# Side-chain chemistry at a nanobody interface with Paenibacillus ferredoxin

An arginine on the helical surface of Paenibacillus ferredoxin is the most distinctive residue of this binding site. The starting nanobody meets it with hydrogen bonds and close packing, yet also holds a positive charge beside it. Around it lie acidic side chains, further arginines and a small nonpolar patch. The structures and binding effects described here, however reasonable, are computed rather than measured.

Target sequence: MINELKYKECIEACLQCMNACNVCYVSCLKEYELAMLRDCIALDRECADICAFAAQAMSRNSPFVKEICELCIQACLACAEECEKHDHDHCRQCAEACRRCADVCREMVGQL

Starting nanobody sequence: QVQLVESGGGLVQAGGSLRLSCAASGFTVSTRNMYWYRQAPGKEREWVAAIISVSDETRYADSVKGRFTISRDNAKNTVYLQMNSLKPEDTAVYYCNVLLLGPGYGLGDYWGQGTQVTVSA

Backbone model:
Amino acid sequence: MINELKYKECIEACLQCMNACNVCYVSCLKEYELAMLRDCIALDRECADICAFAAQAMSRNSPFVKEICELCIQACLACAEECEKHDHDHCRQCAEACRRCADVCREMVGQL
Amino acid sequence: QVQLVESGGGLVQAGGSLRLSCAASGFTVSTRNMYWYRQAPGKEREWVAAIISVSDETRYADSVKGRFTISRDNAKNTVYLQMNSLKPEDTAVYYCNVLLLGPGYGLGDYWGQGTQVTVSA
Repeated sequence: MINELKYKECIEACLQCMNACNVCYVSCLKEYELAMLRDCIALDRECADICAFAAQAMSRNSPFVKEICELCIQACLACAEECEKHDHDHCRQCAEACRRCADVCREMVGQL
Repeated sequence: QVQLVESGGGLVQAGGSLRLSCAASGFTVSTRNMYWYRQAPGKEREWVAAIISVSDETRYADSVKGRFTISRDNAKNTVYLQMNSLKPEDTAVYYCNVLLLGPGYGLGDYWGQGTQVTVSA
């Protein structure tokens, strides 16, 4: 209850980003140009895992929420920059989710 | 080299309007989340508005919702803050901001020099 009120928007953004990165990950693996998508696939995996971890940390009021969410910002920006290089709907949607998540996490971290 | 240059500040009476500009160089504003912050004398810097890359979603601090509008002109590589119905409480130095990845995924937090907005009663 308290966790949900304090970090609710950031938790929701991280979970949405985790989902978008996982969808992009599996969608990239179905494309024929895998060599061109290697970095996107790798960063999708990293960003999804880091966003999931950040959501869990916020849900339990981890004493390391600030540092974990700062890492999440890095991962989201890196994933967004890579996904933006590729002309696929799943890459564009992932980049959008990553950019929004980085924004929400930055705002939350700035209040700590 | 990344640079942000704000302009358009000045003295205005309460109820008036101003448009701030942030000319960016060294990166493309259309591909980055762009922010406005402000700092009143003796107070901490506070977030004012954001425009989110890719989606063009805009977000605002509660104190400015309905009065301020963030936008961008990609051809001029410039971000704007339209400020309407100004109040004395809006008096501050306004800063443009961007967060960029550098080498090794290091975060670079870049700020302009700021532009003074003064709203008289």

Numbering is sequential along each chain, with no antibody scheme. Initially, the binder's CDR1 and CDR2 loops surround that arginine, target R99, and reach target D103, while CDR3 meets target I73, Q74, L77, A78, E81 and R106. Each variant is made from and compared with the working design, the best so far, and its replacements carry forward only if it improves on that design.

## 1. S53Q, L107T and D109K

With S53Q, L107T and D109K, computed binding goes down sharply, and no reliable pose emerges. Beforehand, binder S53 rests against target R99, L107 against target I73 and Q74, and D109 pairs with target R106. Lysine would turn that attraction into repulsion, although the other replacements may share the blame.

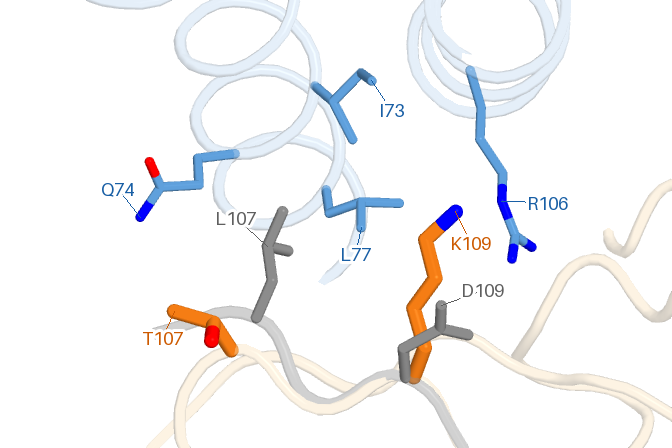
D109K and L107T overlaid on the earlier pose, with old side chains gray, new ones orange, and target I73, Q74, L77 and R106 blue. These views use one predicted model apiece and draw its polar contacts as dashes; some don't hold up in repeat predictions, and the text doesn't count them.

## 2. I52R and R59L

The CDR2 replacements I52R and R59L send computed binding far down. Binder I52 had packed against target R99 and D103, and R59 had formed salt bridges with target D103 and E107. The variant cannot be placed with confidence, but leucine cannot keep those bridges, and the new arginine may be repelled by target R99.

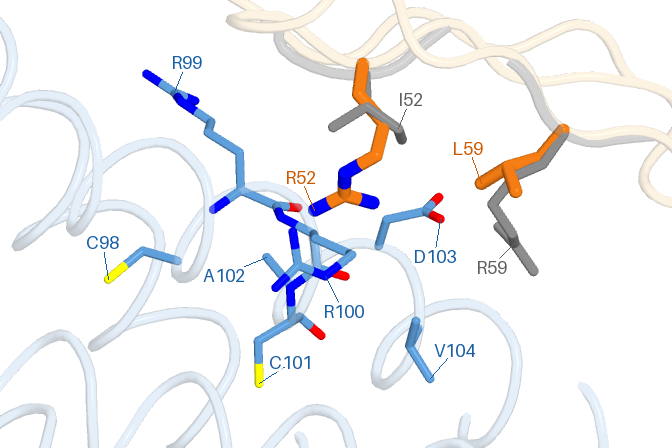
I52R and R59L overlaid on the earlier pose, near target R99, R100 and D103.

## 3. D109E

Computed binding goes up with D109E, which enters the working design. This CDR3 position forms a salt bridge with target R106 both before and after, while binder L107 loses its packing against target Q74. Glutamate carries the same charge on a longer side chain, which may let it meet the arginine more comfortably.

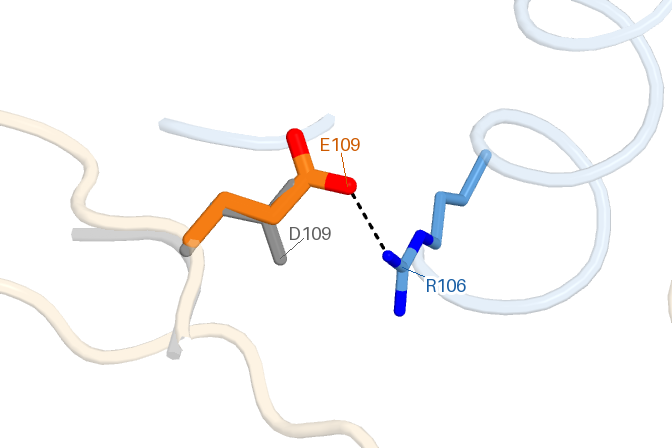
D109E beside target R106.

## 4. N33S, L101W and G104P

Combining N33S, L101W and G104P brings computed binding down steeply, leaving no dependable pose. In the working design, N33 hydrogen-bonds to the backbone of target R99, L101 covers target L77 and A78, and G104 grazes target Q74. Serine may be too short, tryptophan too bulky or proline too restrictive, and these effects cannot be separated.

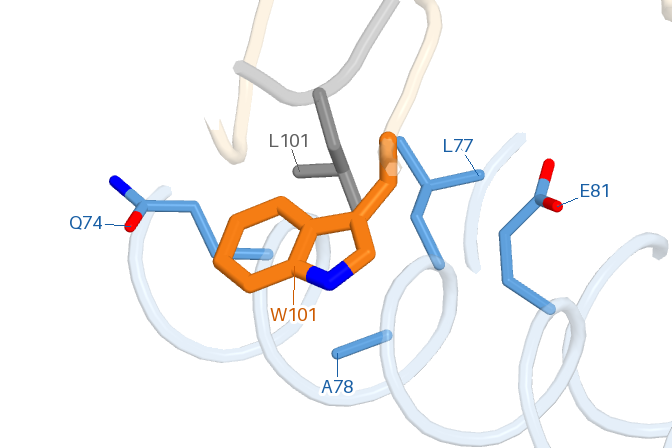
L101W with target Q74, L77, A78 and E81.

## 5. Y35F

Y35F alone drives computed binding far down. Binder Y35, in CDR1, hydrogen-bonds to target D103 and lies against both D103 and R106, whereas the variant has no convincing pose. Phenylalanine retains the ring and lacks only the hydroxyl, which suggests that the hydrogen bond to the aspartate anchors the interface.

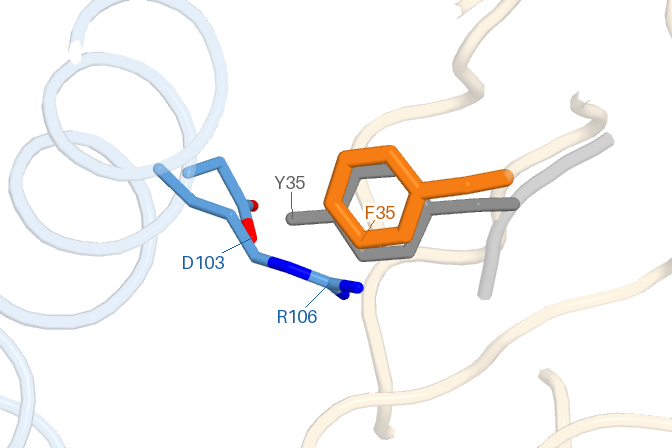
Y35F with target D103 and R106.

## 6. R32Y, V54P and G106S

With R32Y, V54P and G106S, computed binding goes down. Binder Y32 removes a positive charge near target R99 but only brushes that residue and target E81. Binder P54 keeps valine's contact with target E96 and loses E84, while S106, like the glycine, skims target Q74. Binder N33 also stops packing against target R99, so reduced packing may outweigh any relief from repulsion.

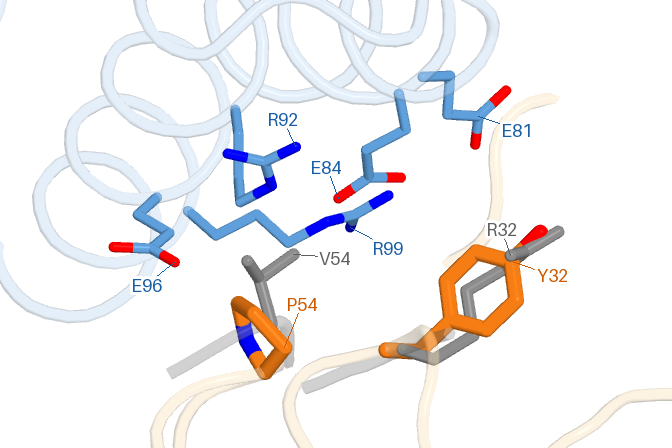
V54P and R32Y with target E81, E84, E96 and R99.

## 7. R32Y and E109D

Computed binding goes down markedly when R32Y accompanies E109D, and the pose becomes uncertain. The variant removes the binder arginine near target R99 and shortens the acid paired with target R106. Undoing the earlier gain probably contributes, but the former contacts do not explain so large a loss.

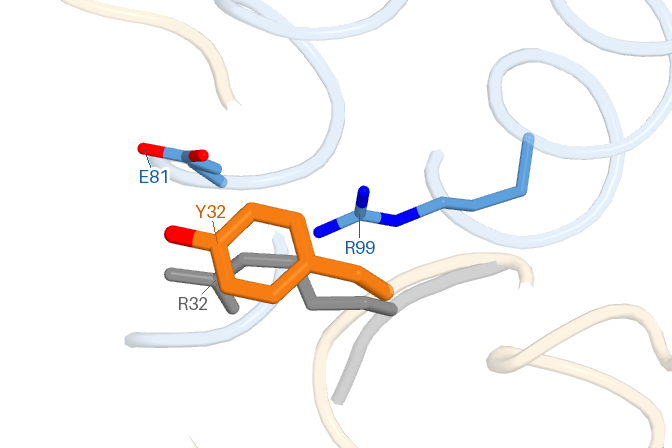
R32Y overlaid on the earlier pose, near target E81 and R99.

## 8. S55G

S55G moves computed binding up and is retained. In CDR2, S55 had only grazed target E96, and glycine makes no lasting contact. Binder N33 and I52 also lose packing against target R99, as does V54 against target E84. The contacts do not account for the gain; glycine may allow a more relaxed turn.

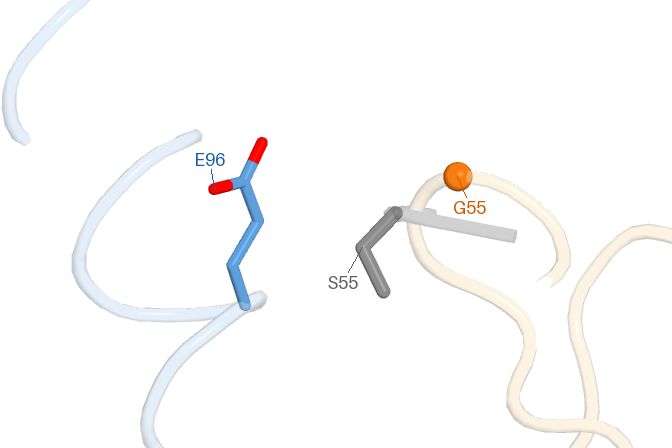
S55G beside target E96.

## 9. L99I and L107I

The CDR3 replacements L99I and L107I take computed binding far down. Binder I99 still lies against target R106, and I107 settles against target Q74, which leucine had merely brushed. Binder Y105 gains packing on target Q74, while framework Y37 loses it on target R106. Branching nearer the backbone may disturb the fit, though these modest shifts hardly explain the size of the effect.

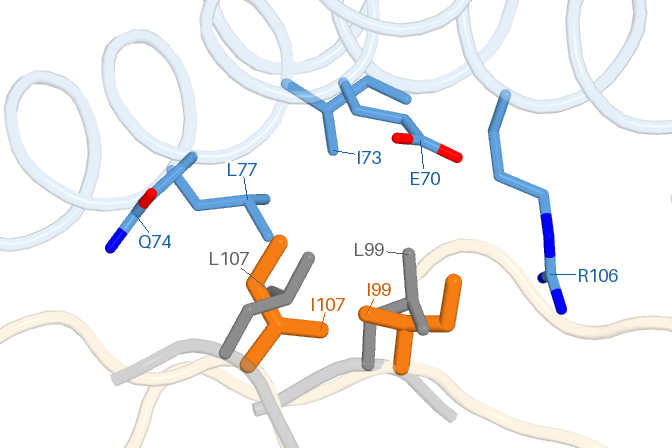
L99I and L107I with target I73, Q74, L77 and R106.

## 10. Y35D and L99K

Under Y35D and L99K, computed binding goes down heavily, and no trustworthy complex is predicted. Aspartate replaces the binder tyrosine that hydrogen-bonds to target D103, and lysine replaces the leucine resting against target R106. Each would face a charge of its own sign, making repulsion a likely cause.

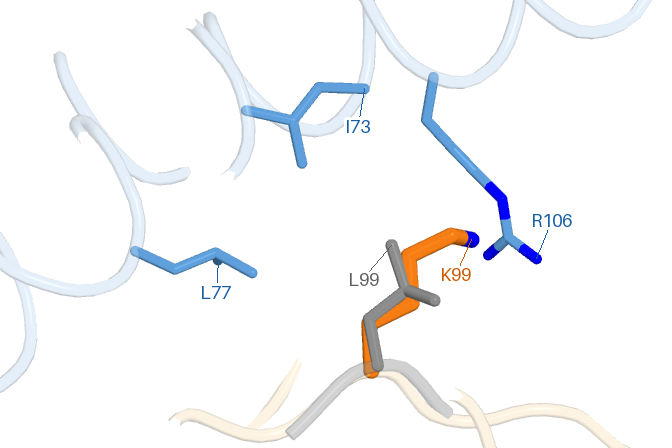
L99K overlaid on the earlier pose, near target I73, L77 and R106.

## 11. S53N and V54D

Together, S53N and V54D push computed binding far down. Binder S53 had lightly touched target R99, and V54 had packed against target E96, R99 and R100. The new contacts are unresolved, but aspartate may be repelled by target E96, or asparagine may crowd the loop.

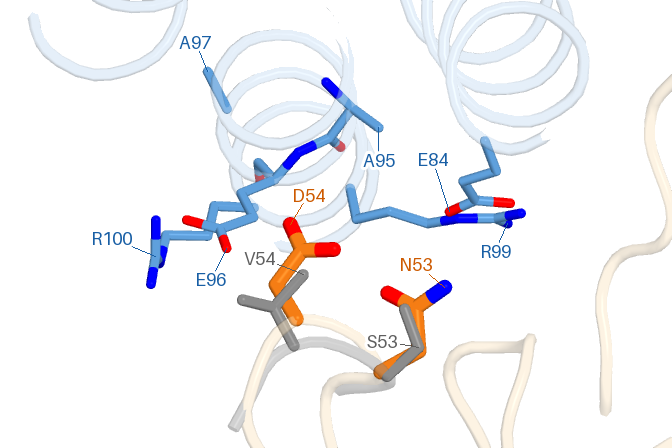
V54D and S53N overlaid on the earlier pose, near target E84, E96, R99 and R100.

## 12. Y35D, N97Q and L101V

Computed binding goes down steeply with Y35D, N97Q and L101V, leaving no reliable pose. Binder Y35 and N97 had hydrogen-bonded to target D103 and R106, respectively, and L101 had covered target L77 and A78. Losing the tyrosine could suffice, judging from variant 5, though a longer amide and a shorter nonpolar side chain may also fit poorly.

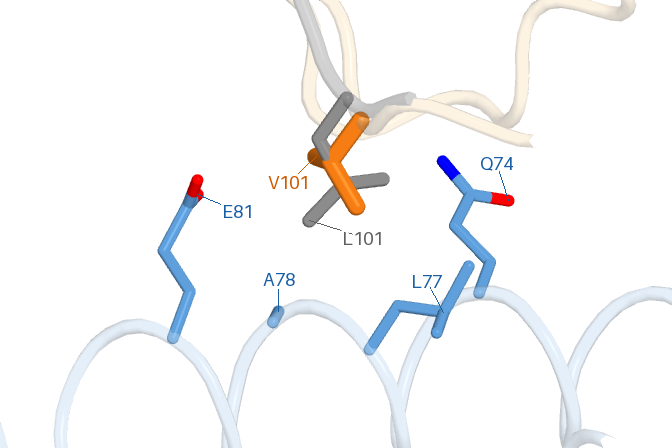
L101V overlaid on the earlier pose, near target Q74, L77, A78 and E81.

## 13. V54R

On its own, V54R sends computed binding sharply down. Binder V54 sits against target E96, R99 and R100, while the arginine variant cannot be confidently positioned. In this version of the binder, a long cation may be hard to accommodate among the target's arginines, despite the nearby glutamate.

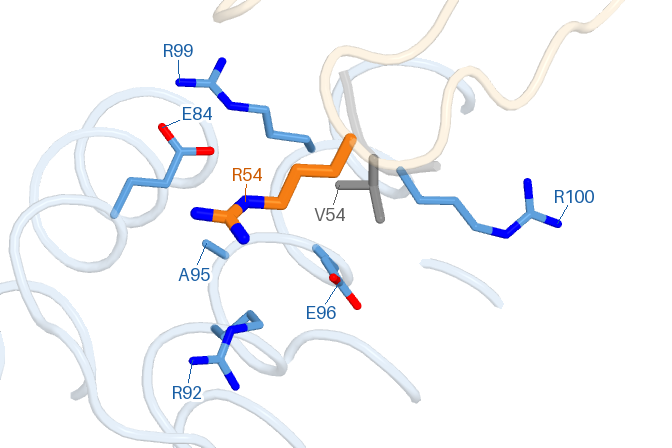
V54R with target R92, E96, R99 and R100.

## 14. R32S and N33S

When R32S and N33S shorten neighbouring CDR1 side chains, computed binding goes far down and the pose is left in doubt. In the current working design, R32 forms a salt bridge with target E81, despite lying near target R99, and N33 hydrogen-bonds to that arginine's backbone. The serines may lack the reach to substitute for them.

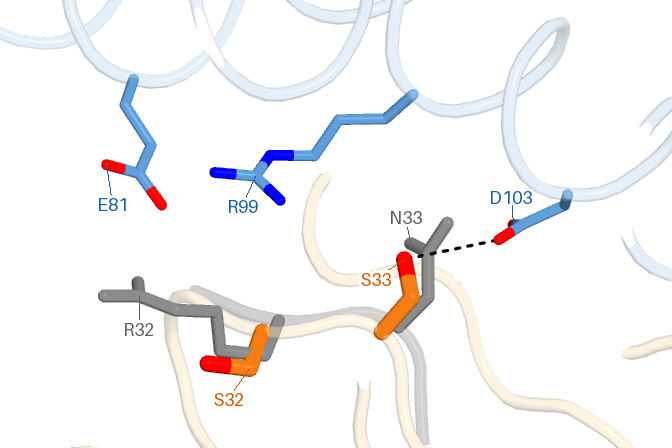
N33S and R32S with target E81, R99 and D103.

## 15. R32K and G106K

With R32K and G106K, computed binding goes up, and both carry forward. Binder K32 remains near target R99 but lacks the salt bridge to target E81, so that bridge appears dispensable. Binder K106 only skims target Q74, as glycine did. These contacts offer no clear reason for the gain, and neither lysine can be credited alone.

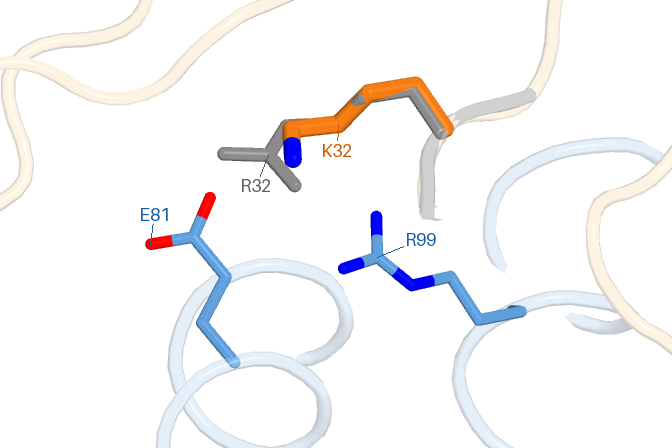
R32K with target E81 and R99.

## 16. Y35F, R59F and N97S

Y35F, R59F and N97S bring computed binding down severely, with no credible pose. The binder loses the hydroxyl that bonds to target D103, the charge that pairs with target D103 and E107, and the amide that bonds to target R106. Dismantling this polar network probably explains the result, in keeping with variant 5.

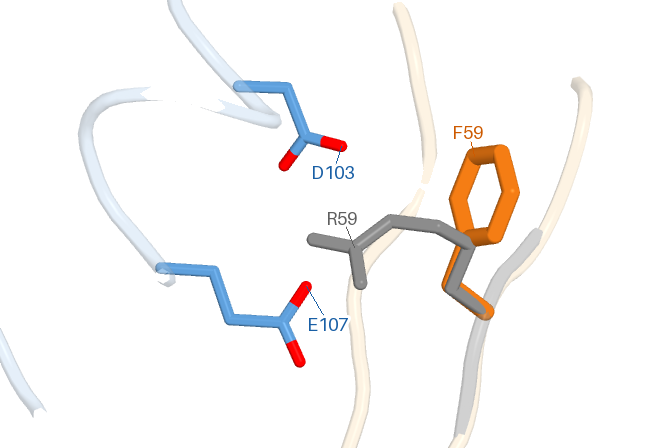
R59F overlaid on the earlier pose, near target D103 and E107.

## 17. I52V, V54R and E57T

Computed binding goes up with I52V, V54R and E57T, and all join the working design. Binder V52 keeps contact with target D103 and adds R100. Binder R54 exchanges valine's packing on target E96 and R100 for a salt bridge with E96, while T57 gives up glutamate's bridge to target R100. In CDR1, T31 gains a hydrogen bond and packing with target E84, and N33 again rests against target R99.

The contrast with variant 13 shows that V54R depends on context. Smaller neighbours may give arginine room, although the lysines from variant 15 are also now present.

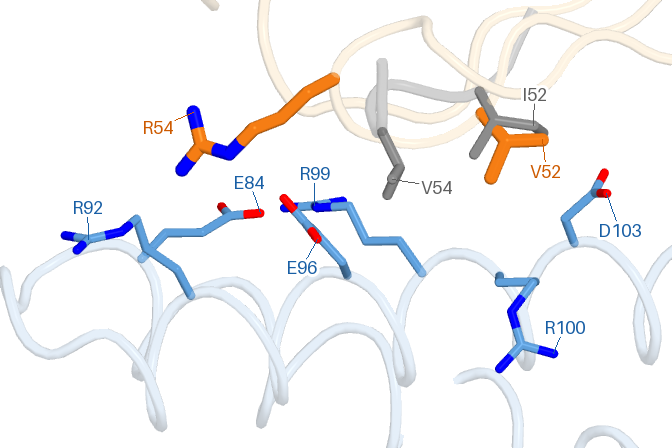
V54R and I52V with target E84, E96, R99, R100 and D103.

## 18. L99S

L99S moves computed binding down. Binder L99 packs against target R106, whereas serine hydrogen-bonds to it. The new bond apparently does not repay the loss of leucine's nonpolar surface. Taken with variant 9, this suggests that both size and shape may matter here.

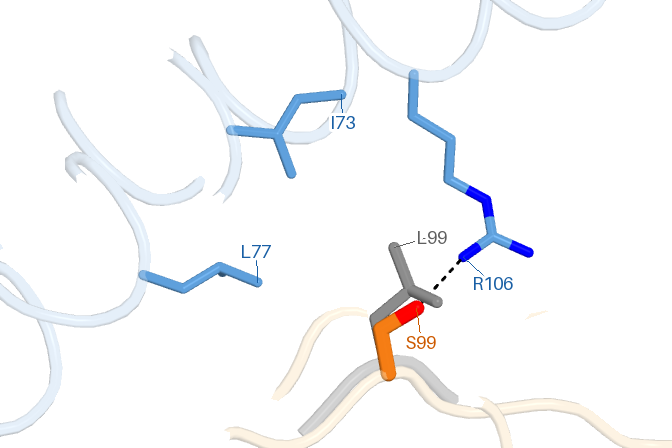
L99S with target I73, L77 and R106.

## 19. D56G, L101I and G108L

D56G, L101I and G108L take computed binding up and are kept. Binder I101 retains leucine's contacts with target L77 and A78 and adds Q74, while binder L99 gains packing on target L77. Binder positions 56 and 108 make no persistent contact before or after. In CDR2, R54 loses its salt bridge to target E96, which now hydrogen-bonds to binder S53 and the G55 backbone. Fuller CDR3 packing and a rearranged CDR2 may both help, but no replacement is isolated.

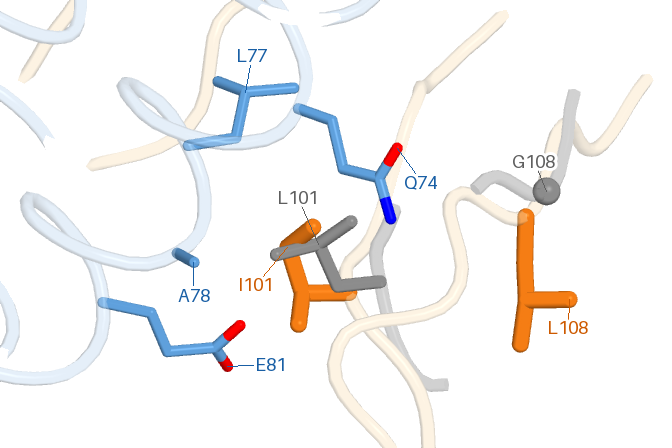
L101I and G108L with target Q74, L77, A78 and E81.

## The resulting design

Variant 19 is the best overall, with computed binding far above that of the start. It carries R32K, I52V, V54R, S55G, D56G, E57T, L101I, G106K, G108L and D109E, and its interface is predicted with confidence.

Final nanobody sequence: QVQLVESGGGLVQAGGSLRLSCAASGFTVSTKNMYWYRQAPGKEREWVAAIVSRGGTTRYADSVKGRFTISRDNAKNTVYLQMNSLKPEDTAVYYCNVLLIGPGYKLLEYWGQGTQVTVSA

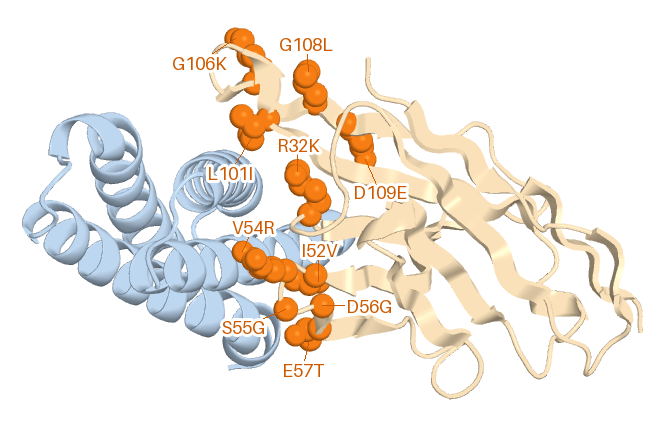
The whole final complex, with the target pale blue, the binder pale orange and side chains that differ from the start as orange spheres.

## What this target asks of a binder

The predictions favor a polar network around target D103, R106 and E107. The clearest requirement is tyrosine at binder position 35, with its hydroxyl directed at target D103. Around target R106, glutamate is preferred to aspartate at binder position 109, and leucine to serine at 99. Binder Y37, R59 and N97 complete the network, although none is tested alone.

Elsewhere, the favored binder uses T31 and N33 to hydrogen-bond with target R99, and a glycine-containing CDR2 turn to offer S53 and backbone groups to target E96. A medium-sized aliphatic residue at binder position 101, with Y105 and L107 nearby, covers target Q74, L77 and A78.

The predictions argue against removing the Y35 hydroxyl and, less directly, against placing like charges opposite target D103, E96 or R106. Even conservative exchanges, such as L99I with L107I, can be costly. Arginine at binder position 54 is favored only in suitable surroundings, so it is best judged together with the rest of its loop.